Nanobody design against a Roseofilum nucleotidyltransferase

The target is a nucleotidyltransferase from Roseofilum, or possibly one domain of it. The site is a largely helical surface of aromatic and acidic side chains, bordered by a loop and a strand. All structures and binding outcomes here come from computation, and none has been measured.

Target sequence: MSSILAHRETIKTYGVRSFGVFGSFQRGEADDESDVDVFVVFEPEQKTFRNFMDLCFFLEDLFGRRINLVTPESLSPHFGNQILQEVEYVCLT

Starting nanobody (VHH) sequence: EVQLVESGGGLVQAGESLRLSCAASGSSISRYNAGWYRQPPGKQREGVAAIYRSGNINYAESVKGRFAISKANAKNTVYLQMNSLRPEDTAVYYCKVSWLGDEYWGQGTQVTVSS

A model of the two together, with the target as the first chain:
Amino acid sequence: MSSILAHRETIKTYGVRSFGVFGSFQRGEADDESDVDVFVVFEPEQKTFRNFMDLCFFLEDLFGRRINLVTPESLSPHFGNQILQEVEYVCLT
Amino acid sequence: EVQLVESGGGLVQAGESLRLSCAASGSSISRYNAGWYRQPPGKQREGVAAIYRSGNINYAESVKGRFAISKANAKNTVYLQMNSLRPEDTAVYYCKVSWLGDEYWGQGTQVTVSS
Repeated sequence: MSSILAHRETIKTYGVRSFGVFGSFQRGEADDESDVDVFVVFEPEQKTFRNFMDLCFFLEDLFGRRINLVTPESLSPHFGNQILQEVEYVCLT
Repeated sequence: EVQLVESGGGLVQAGESLRLSCAASGSSISRYNAGWYRQPPGKQREGVAAIYRSGNINYAESVKGRFAISKANAKNTVYLQMNSLRPEDTAVYYCKVSWLGDEYWGQGTQVTVSS
């Protein structure tokens, strides 16, 4: 979480409105093989594959591991509420 | 620093295949995330495919199932295999590598797909 806060200006350059962490990283249960699960809301006019891939490039550099990036549009009807309740958001302002 | 040279573009018929190469010099590509981008005529440059340092891969929906990105560390080269090409794939294709906020781009290679 502190690494994300230190780079919040960079994260905003990819058109990110909201950024949060969930899953094993949020719960403190991550091991060396755990993906980093992130929840991202892009500004509507900035929601492009280019911004998505460029953000993933940055996050893989930052965490040194695979990023599982979830957006509101990719949420399952069955698991979406669980993810939303679990997400620990980062203040980008 | 890192220099990238794209090759393998050209004029092909719809349904044919091309393989683009992005040869790197100055540093090993194993250290970098790599991506292919393209700029269609009269449009902004868009993302096509990414291969990350982790080995994870993403594709734009419009090319998924038809294009394959790969990285040959021994040849210091990133590839884009483009199958089942369509006229809308016509663009200048650019290779990018990035690490810790630094990024390097190739000069681009033209791909033209005629019907």

Numbering runs sequentially along each chain and follows no antibody scheme. Edits always refer to the binder, and each step is compared with the incumbent, the best design so far.

In the starting model, the binder's N33 (CDR1), A50 and Y52 (CDR2) and K96 (CDR3) gather around target F57. Binder Y37 and K96 make polar contacts with target D54, binder S54 with target E60, and binder N33 and L100 with target D61. The binder's framework also meets target F49, R50 and M53.

Step 1, Y52F, is predicted to weaken binding greatly. The CDR2 tyrosine lies against target C56, F57 and E60, but with phenylalanine the model cannot place the binder reliably. Only a hydroxyl is removed, and the tyrosine's contacts do not explain so large an effect.

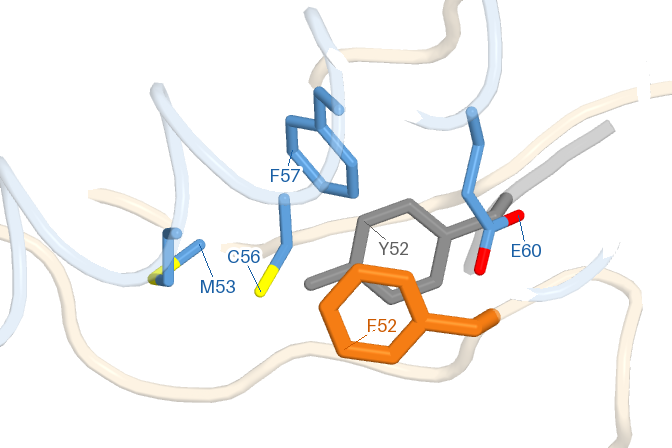
Y52F beside target M53, C56, F57 and E60, with the old side chain gray, the new one orange and target residues blue. In every panel, a dashed line is a polar contact in that particular model; the discussion ignores those that don't recur across predictions.

With N56R/S98A/W99Y in step 2, the modelled interface improves. In CDR2, N56 merely rested on target R66, whereas arginine forms a salt bridge with target E60 and a hydrogen bond to the backbone of target I67. In CDR3, position 98 stays peripheral and Y99 covers target D61 as tryptophan did. Binder R53 also gains a salt bridge to target D61, though binder E103 now lies near the like-charged target D54. Better pairing with the acidic helix is a plausible cause, but no edit is isolated. All three are carried forward.

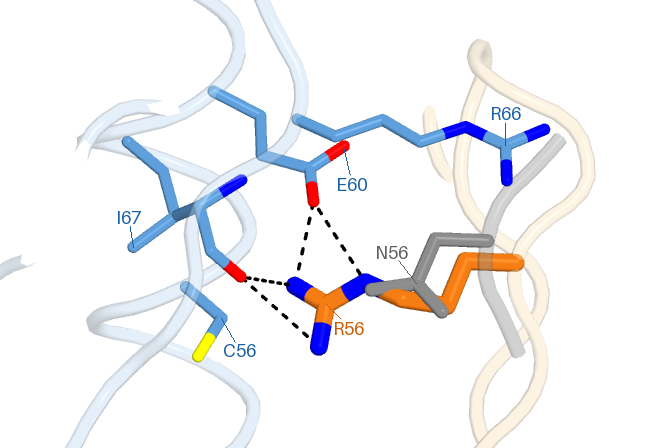
N56R with target C56, E60, R66 and I67.

Step 3 tries G35N/Y52W, which is expected to reduce affinity sharply. No dependable complex emerges. G35 in CDR1 sits just off target M53 and F57, and Y52 already lies against the helix, so either enlargement could crowd the interface.

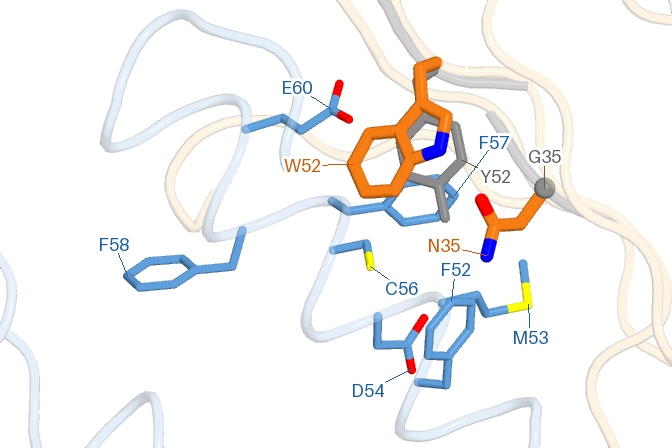
Y52W/G35N laid onto the earlier design's pose, with target F52, M53, D54, C56, F57, F58 and E60.

R56T/Y99R/G101T, in step 4, leaves predicted binding about the same. Threonine at 56 gives up the links to target E60 and I67, and arginine at 99 only grazes target D61. Meanwhile binder T101 and L100 in CDR3 settle against target F58, and binder E103 no longer approaches target D54. Gains and losses may cancel, and the incumbent stays.

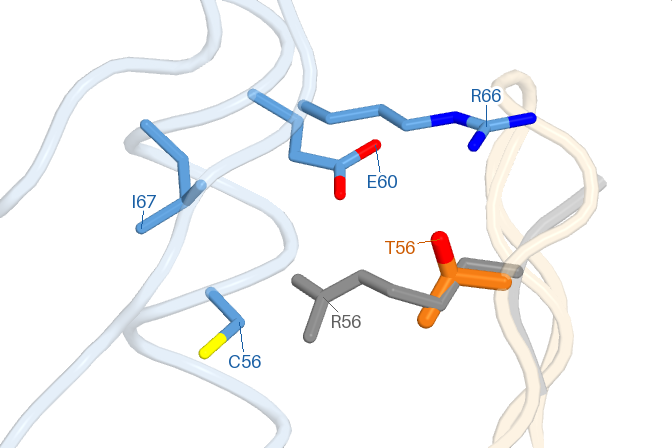
R56T with target C56, E60, R66 and I67.

In step 5, G35P/R56K/N58D, the modelled interface deteriorates severely. The pose is too uncertain to yield contacts. Proline could distort the backbone at 35, lysine may not reproduce arginine's hold on target E60 and I67, and aspartate puts a charge where binder N58 started out against target F49 and F52. Any of these could be responsible.

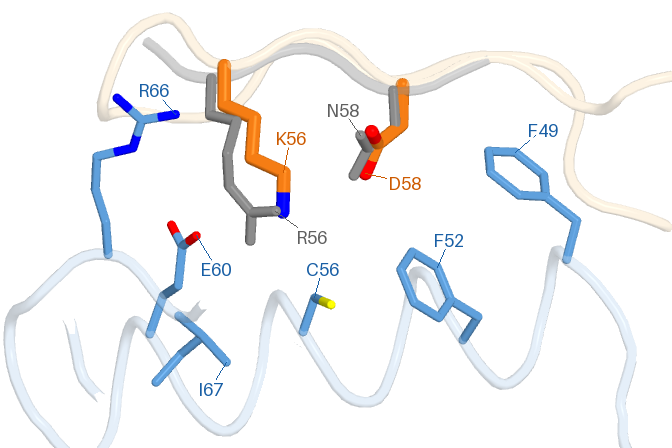
R56K/N58D with target F49, F52, C56, E60, R66 and I67.

Step 6 applies Y52F to the current incumbent and is predicted to weaken binding. The pose holds this time, with phenylalanine meeting the same target C56, F57 and E60. The only other difference, binder E103 no longer lying near target D54, should if anything help, so the contacts leave the decline unexplained.

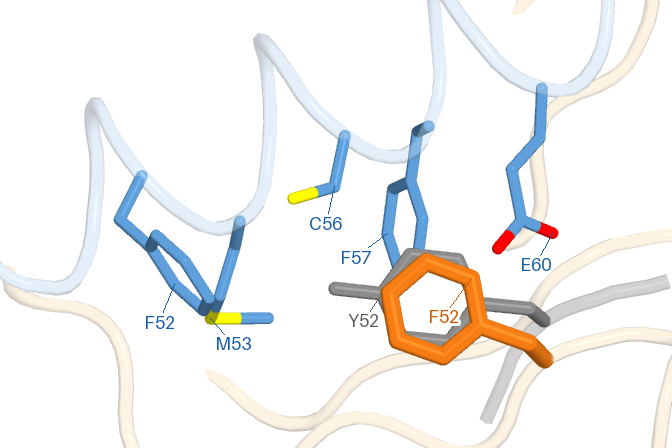
Y52F with target F52, M53, C56, F57 and E60.

S54W in step 7 is expected to reduce affinity substantially. The CDR2 serine hydrogen-bonds to target E60 and touches target R66. Tryptophan spreads across target E60, G64, R65 and R66 but loses that bond. Binder N33 also loses its hydrogen bonds to target F57 and D61, and binder Y99 comes off target D61. The bulky ring probably shifts the binder, buying contact at the edge at the expense of the center.

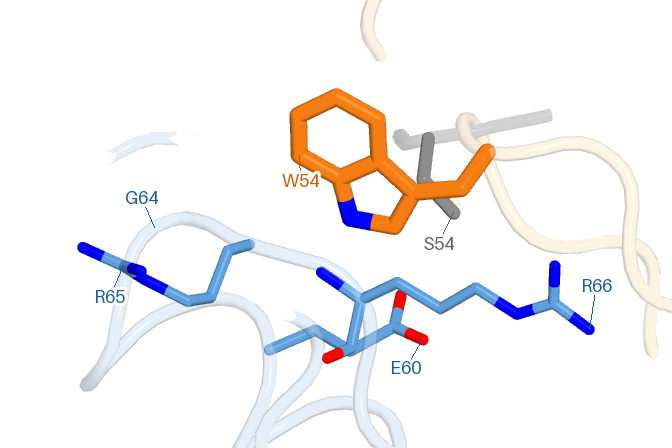
S54W with target E60, G64, R65 and R66.

The modelled interface deteriorates badly with N33F/Y52L/R56K in step 8, and the binder's placement becomes unreliable. Phenylalanine cannot make the hydrogen bonds that N33 offers to the backbone of target F57 and to target D61. The variant also removes the ring at 52 and shortens the basic side chain at 56, so the cause cannot be singled out.

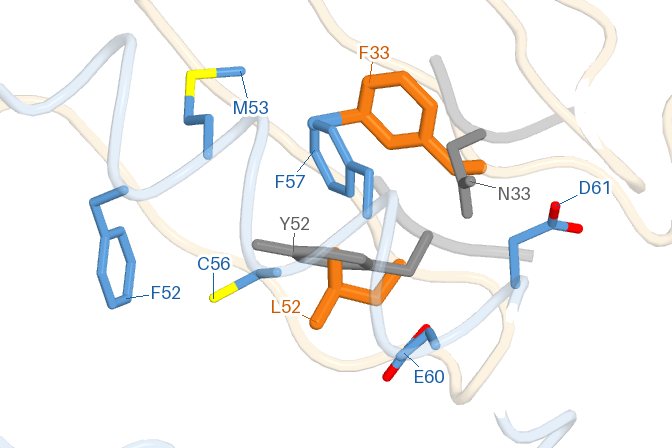
Y52L/N33F with target F52, M53, C56, F57, E60 and D61.

Step 9, N33W/G35V, is predicted to weaken binding drastically. Again there is no trustworthy pose. Both edits add bulk to CDR1 where it faces target F57, and the first removes the asparagine's hydrogen-bonding amide. Crowding and lost polar contacts are both reasonable explanations.

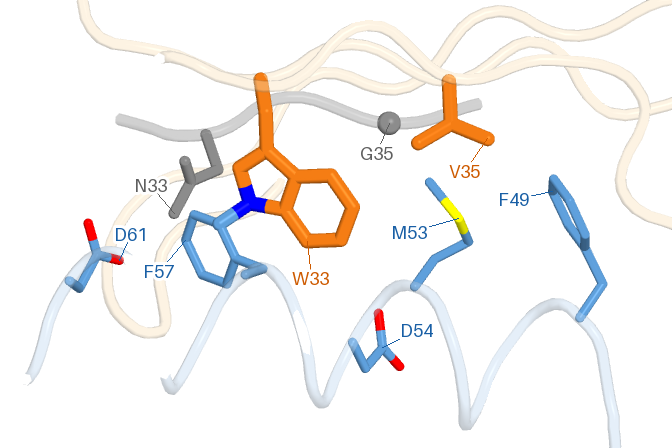
N33W/G35V with target F49, M53, D54, F57 and D61.

For Y59W in step 10, affinity is expected to fall. Tyrosine and tryptophan alike only brush target F49 from the end of CDR2, so the larger ring adds no useful packing. Binder E103 ceases to lie near target D54, but nothing in the contacts accounts for the loss.

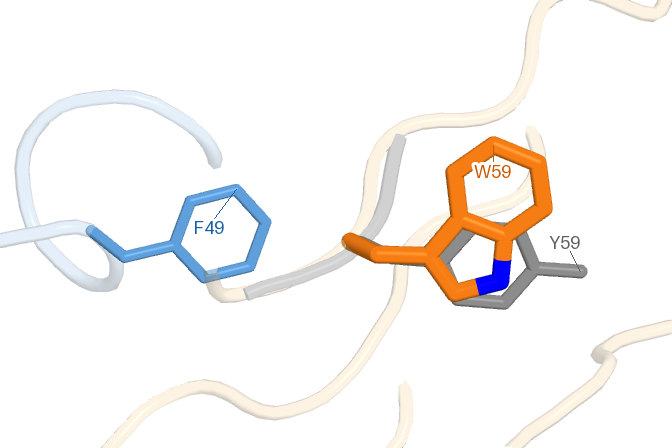
Y59W with target F49.

Step 11 makes Y52F/R53K and is predicted to strengthen binding. Binder F52 keeps the packing on target C56, F57 and E60, and binder K53 keeps the salt bridge to target D61. Binder S54 loses its hydrogen bond to target E60, and binder R56 comes near the like-charged target R66, so the contacts show no obvious gain. Since Y52F alone did worse on this same incumbent, the lysine appears to make the difference, at least alongside phenylalanine. Both edits are kept.

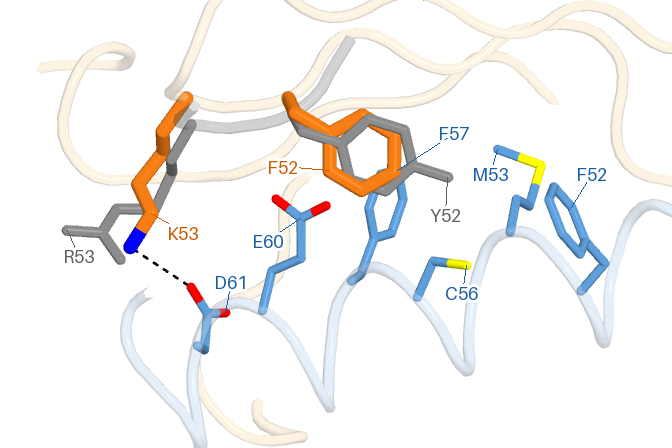
Y52F/R53K with target F52, M53, C56, F57, E60 and D61.

G35L/Y99P, in step 12, is expected to reduce affinity by a wide margin. The model finds no convincing arrangement. Leucine may not fit the space beside target M53 and F57, while proline removes the ring lying on target D61 and constrains the CDR3 backbone.

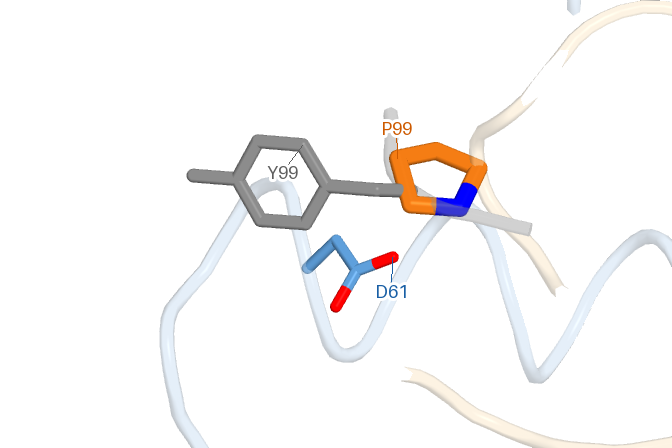
Y99P laid onto the earlier design's pose, with target D61.

The modelled interface is essentially unchanged by Y59F in step 13. Phenylalanine skims target F49 just as tyrosine does, which suggests that the hydroxyl contributes little. The incumbent keeps Y59.

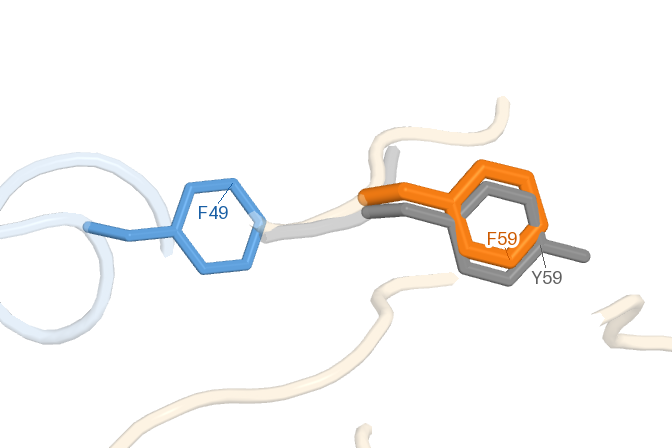
Y59F with target F49.

In step 14, L100R is predicted to weaken binding considerably. The backbone hydrogen bond from this CDR3 position to target D61 survives, but leucine's packing on target D61 and L62 disappears, as does that of binder Y99 on target D61. Binder E103 also leaves the vicinity of target D54. Despite the nearby acid, arginine forms no salt bridge, so this spot seems to call for nonpolar packing more than charge.

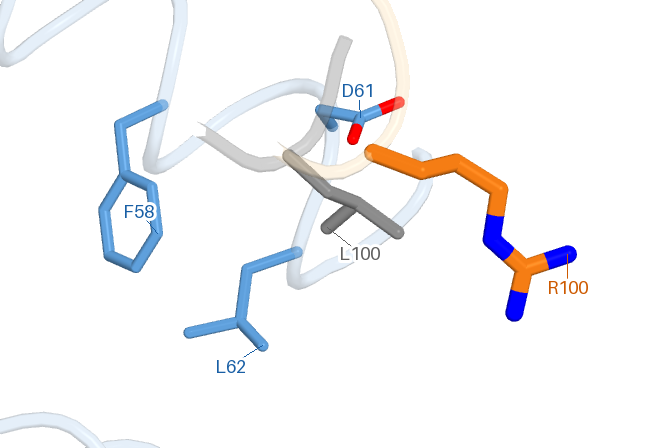
L100R with target F58, D61 and L62.

With R56P in step 15, the modelled interface deteriorates. Proline still touches target R66 and removes the like-charge encounter with it, and binder S54 regains its hydrogen bond to target E60. However, the salt bridge to target E60 is gone, and it apparently outweighs those benefits. Proline's stiffening of CDR2 may also contribute.

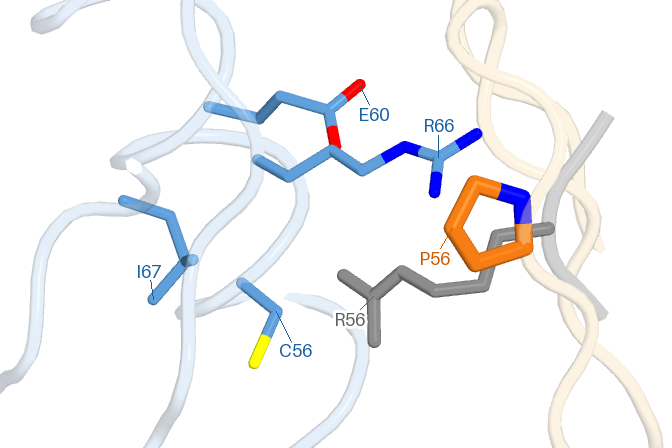
R56P with target C56, E60, R66 and I67.

Step 16, G35Y/Y99F, is expected to reduce affinity steeply, and the complex cannot be modelled with confidence. Phenylalanine retains a ring that could lie on target D61, whereas tyrosine at 35 puts a large group beside target M53 and F57. That makes G35Y the likelier cause, though it is not tested alone.

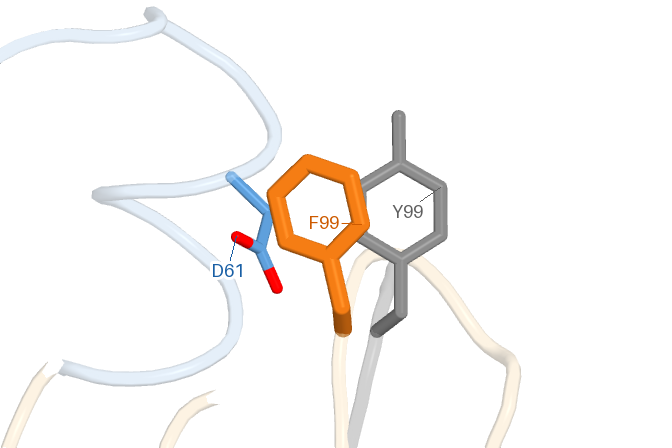
Y99F laid onto the earlier design's pose, with target D61.

K53N/Y59I/G101V in step 17 is predicted to weaken binding heavily. No reliable pose remains. Asparagine cannot keep lysine's salt bridge to target D61, isoleucine replaces the ring near target F49, and valine adds a branched group near target Y14 and F58. The lost charge is a natural suspect, but the effects cannot be separated.

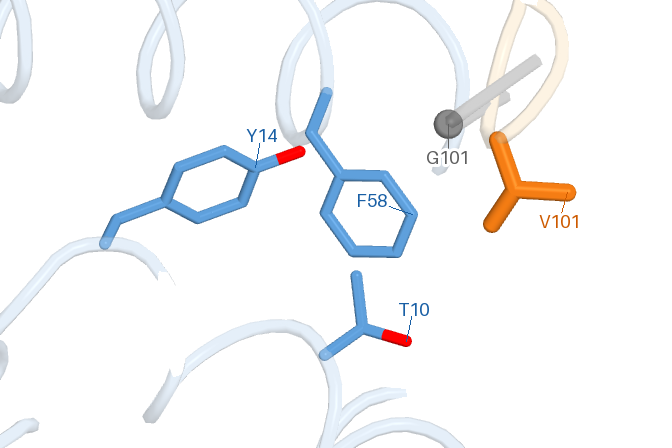
G101V with target T10, Y14 and F58.

Step 18 makes G101T alone, and it is expected to enhance affinity. Glycine hardly reaches target Y14 and F58, whereas threonine packs on F58 and the neighboring binder L100 now does too. This matches the contacts seen in step 4, here with R56 and Y99 retained. Fuller coverage of the aromatic ring probably explains the gain, and the edit joins the incumbent.

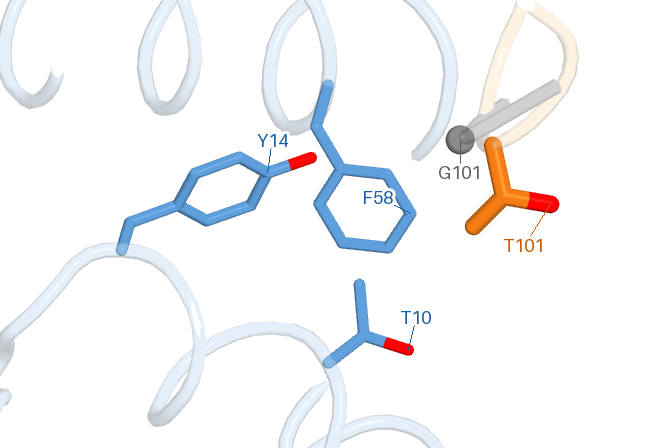
G101T with target T10, Y14 and F58.

S54Q, in step 19, makes no appreciable difference to predicted binding. Serine by now has only glancing contact with target E60 and R66, and glutamine only grazes E60. A flexible polar side chain seems to be tolerated here without adding anything, and the serine stays.

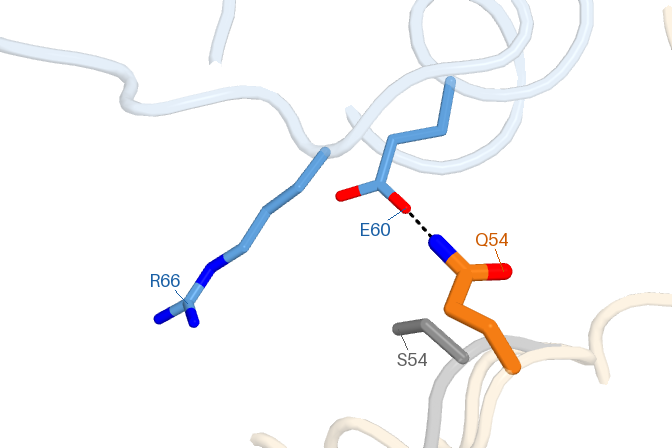
S54Q with target E60 and R66.

The best design overall is the incumbent from step 18, carrying Y52F/R53K/N56R/S98A/W99Y/G101T. Its modelled interface is confidently placed, and it is predicted to bind far better than the starting nanobody.

Final sequence: EVQLVESGGGLVQAGESLRLSCAASGSSISRYNAGWYRQPPGKQREGVAAIFKSGRINYAESVKGRFAISKANAKNTVYLQMNSLRPEDTAVYYCKVAYLTDEYWGQGTQVTVSS

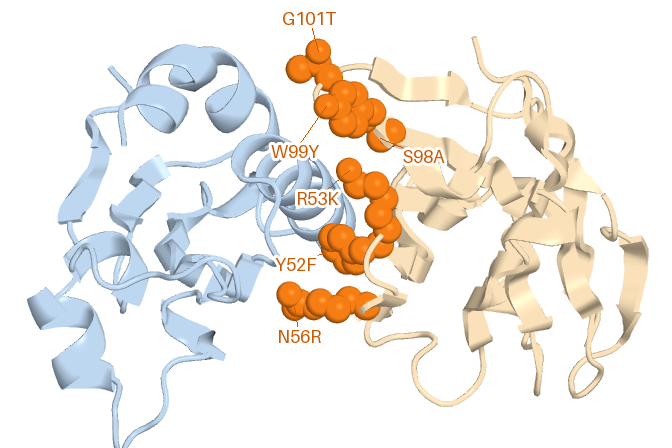
The whole final complex, with the target pale blue, the binder pale orange and side chains that differ from the start as orange spheres.

The predictions favor a binder that covers the target's hydrophobic helix face and pairs positive charges with its acids. Binder K96 meets target D54, binder K53 meets target D61, and binder R56 meets target E60 while also reaching the backbone of target I67. Around target F57, they favor the hydrogen-bonding N33, the small A50 and G35, and a six-membered aromatic ring at 52, where phenylalanine comes out ahead only when paired with K53. Binder Y37, R45, N58 and A60 hold the stretch from target F49 to D54 in the model, although none is varied alone. In CDR3, the favored arrangement is an aromatic residue at 99 over target D61, leucine at 100 against target F58 and L62, and threonine at 101 against target F58.

The predictions disfavor tryptophan at binder positions 54 and 59, arginine at 100 and proline at 56. Every variant that replaces binder G35 or puts an aromatic ring at 33 loses a dependable pose, though always in company with other edits. Modest changes at the rim, such as Y59F and S54Q, are expected to matter little, while added bulk is best avoided wherever it displaces the contacts with target F57 and D61.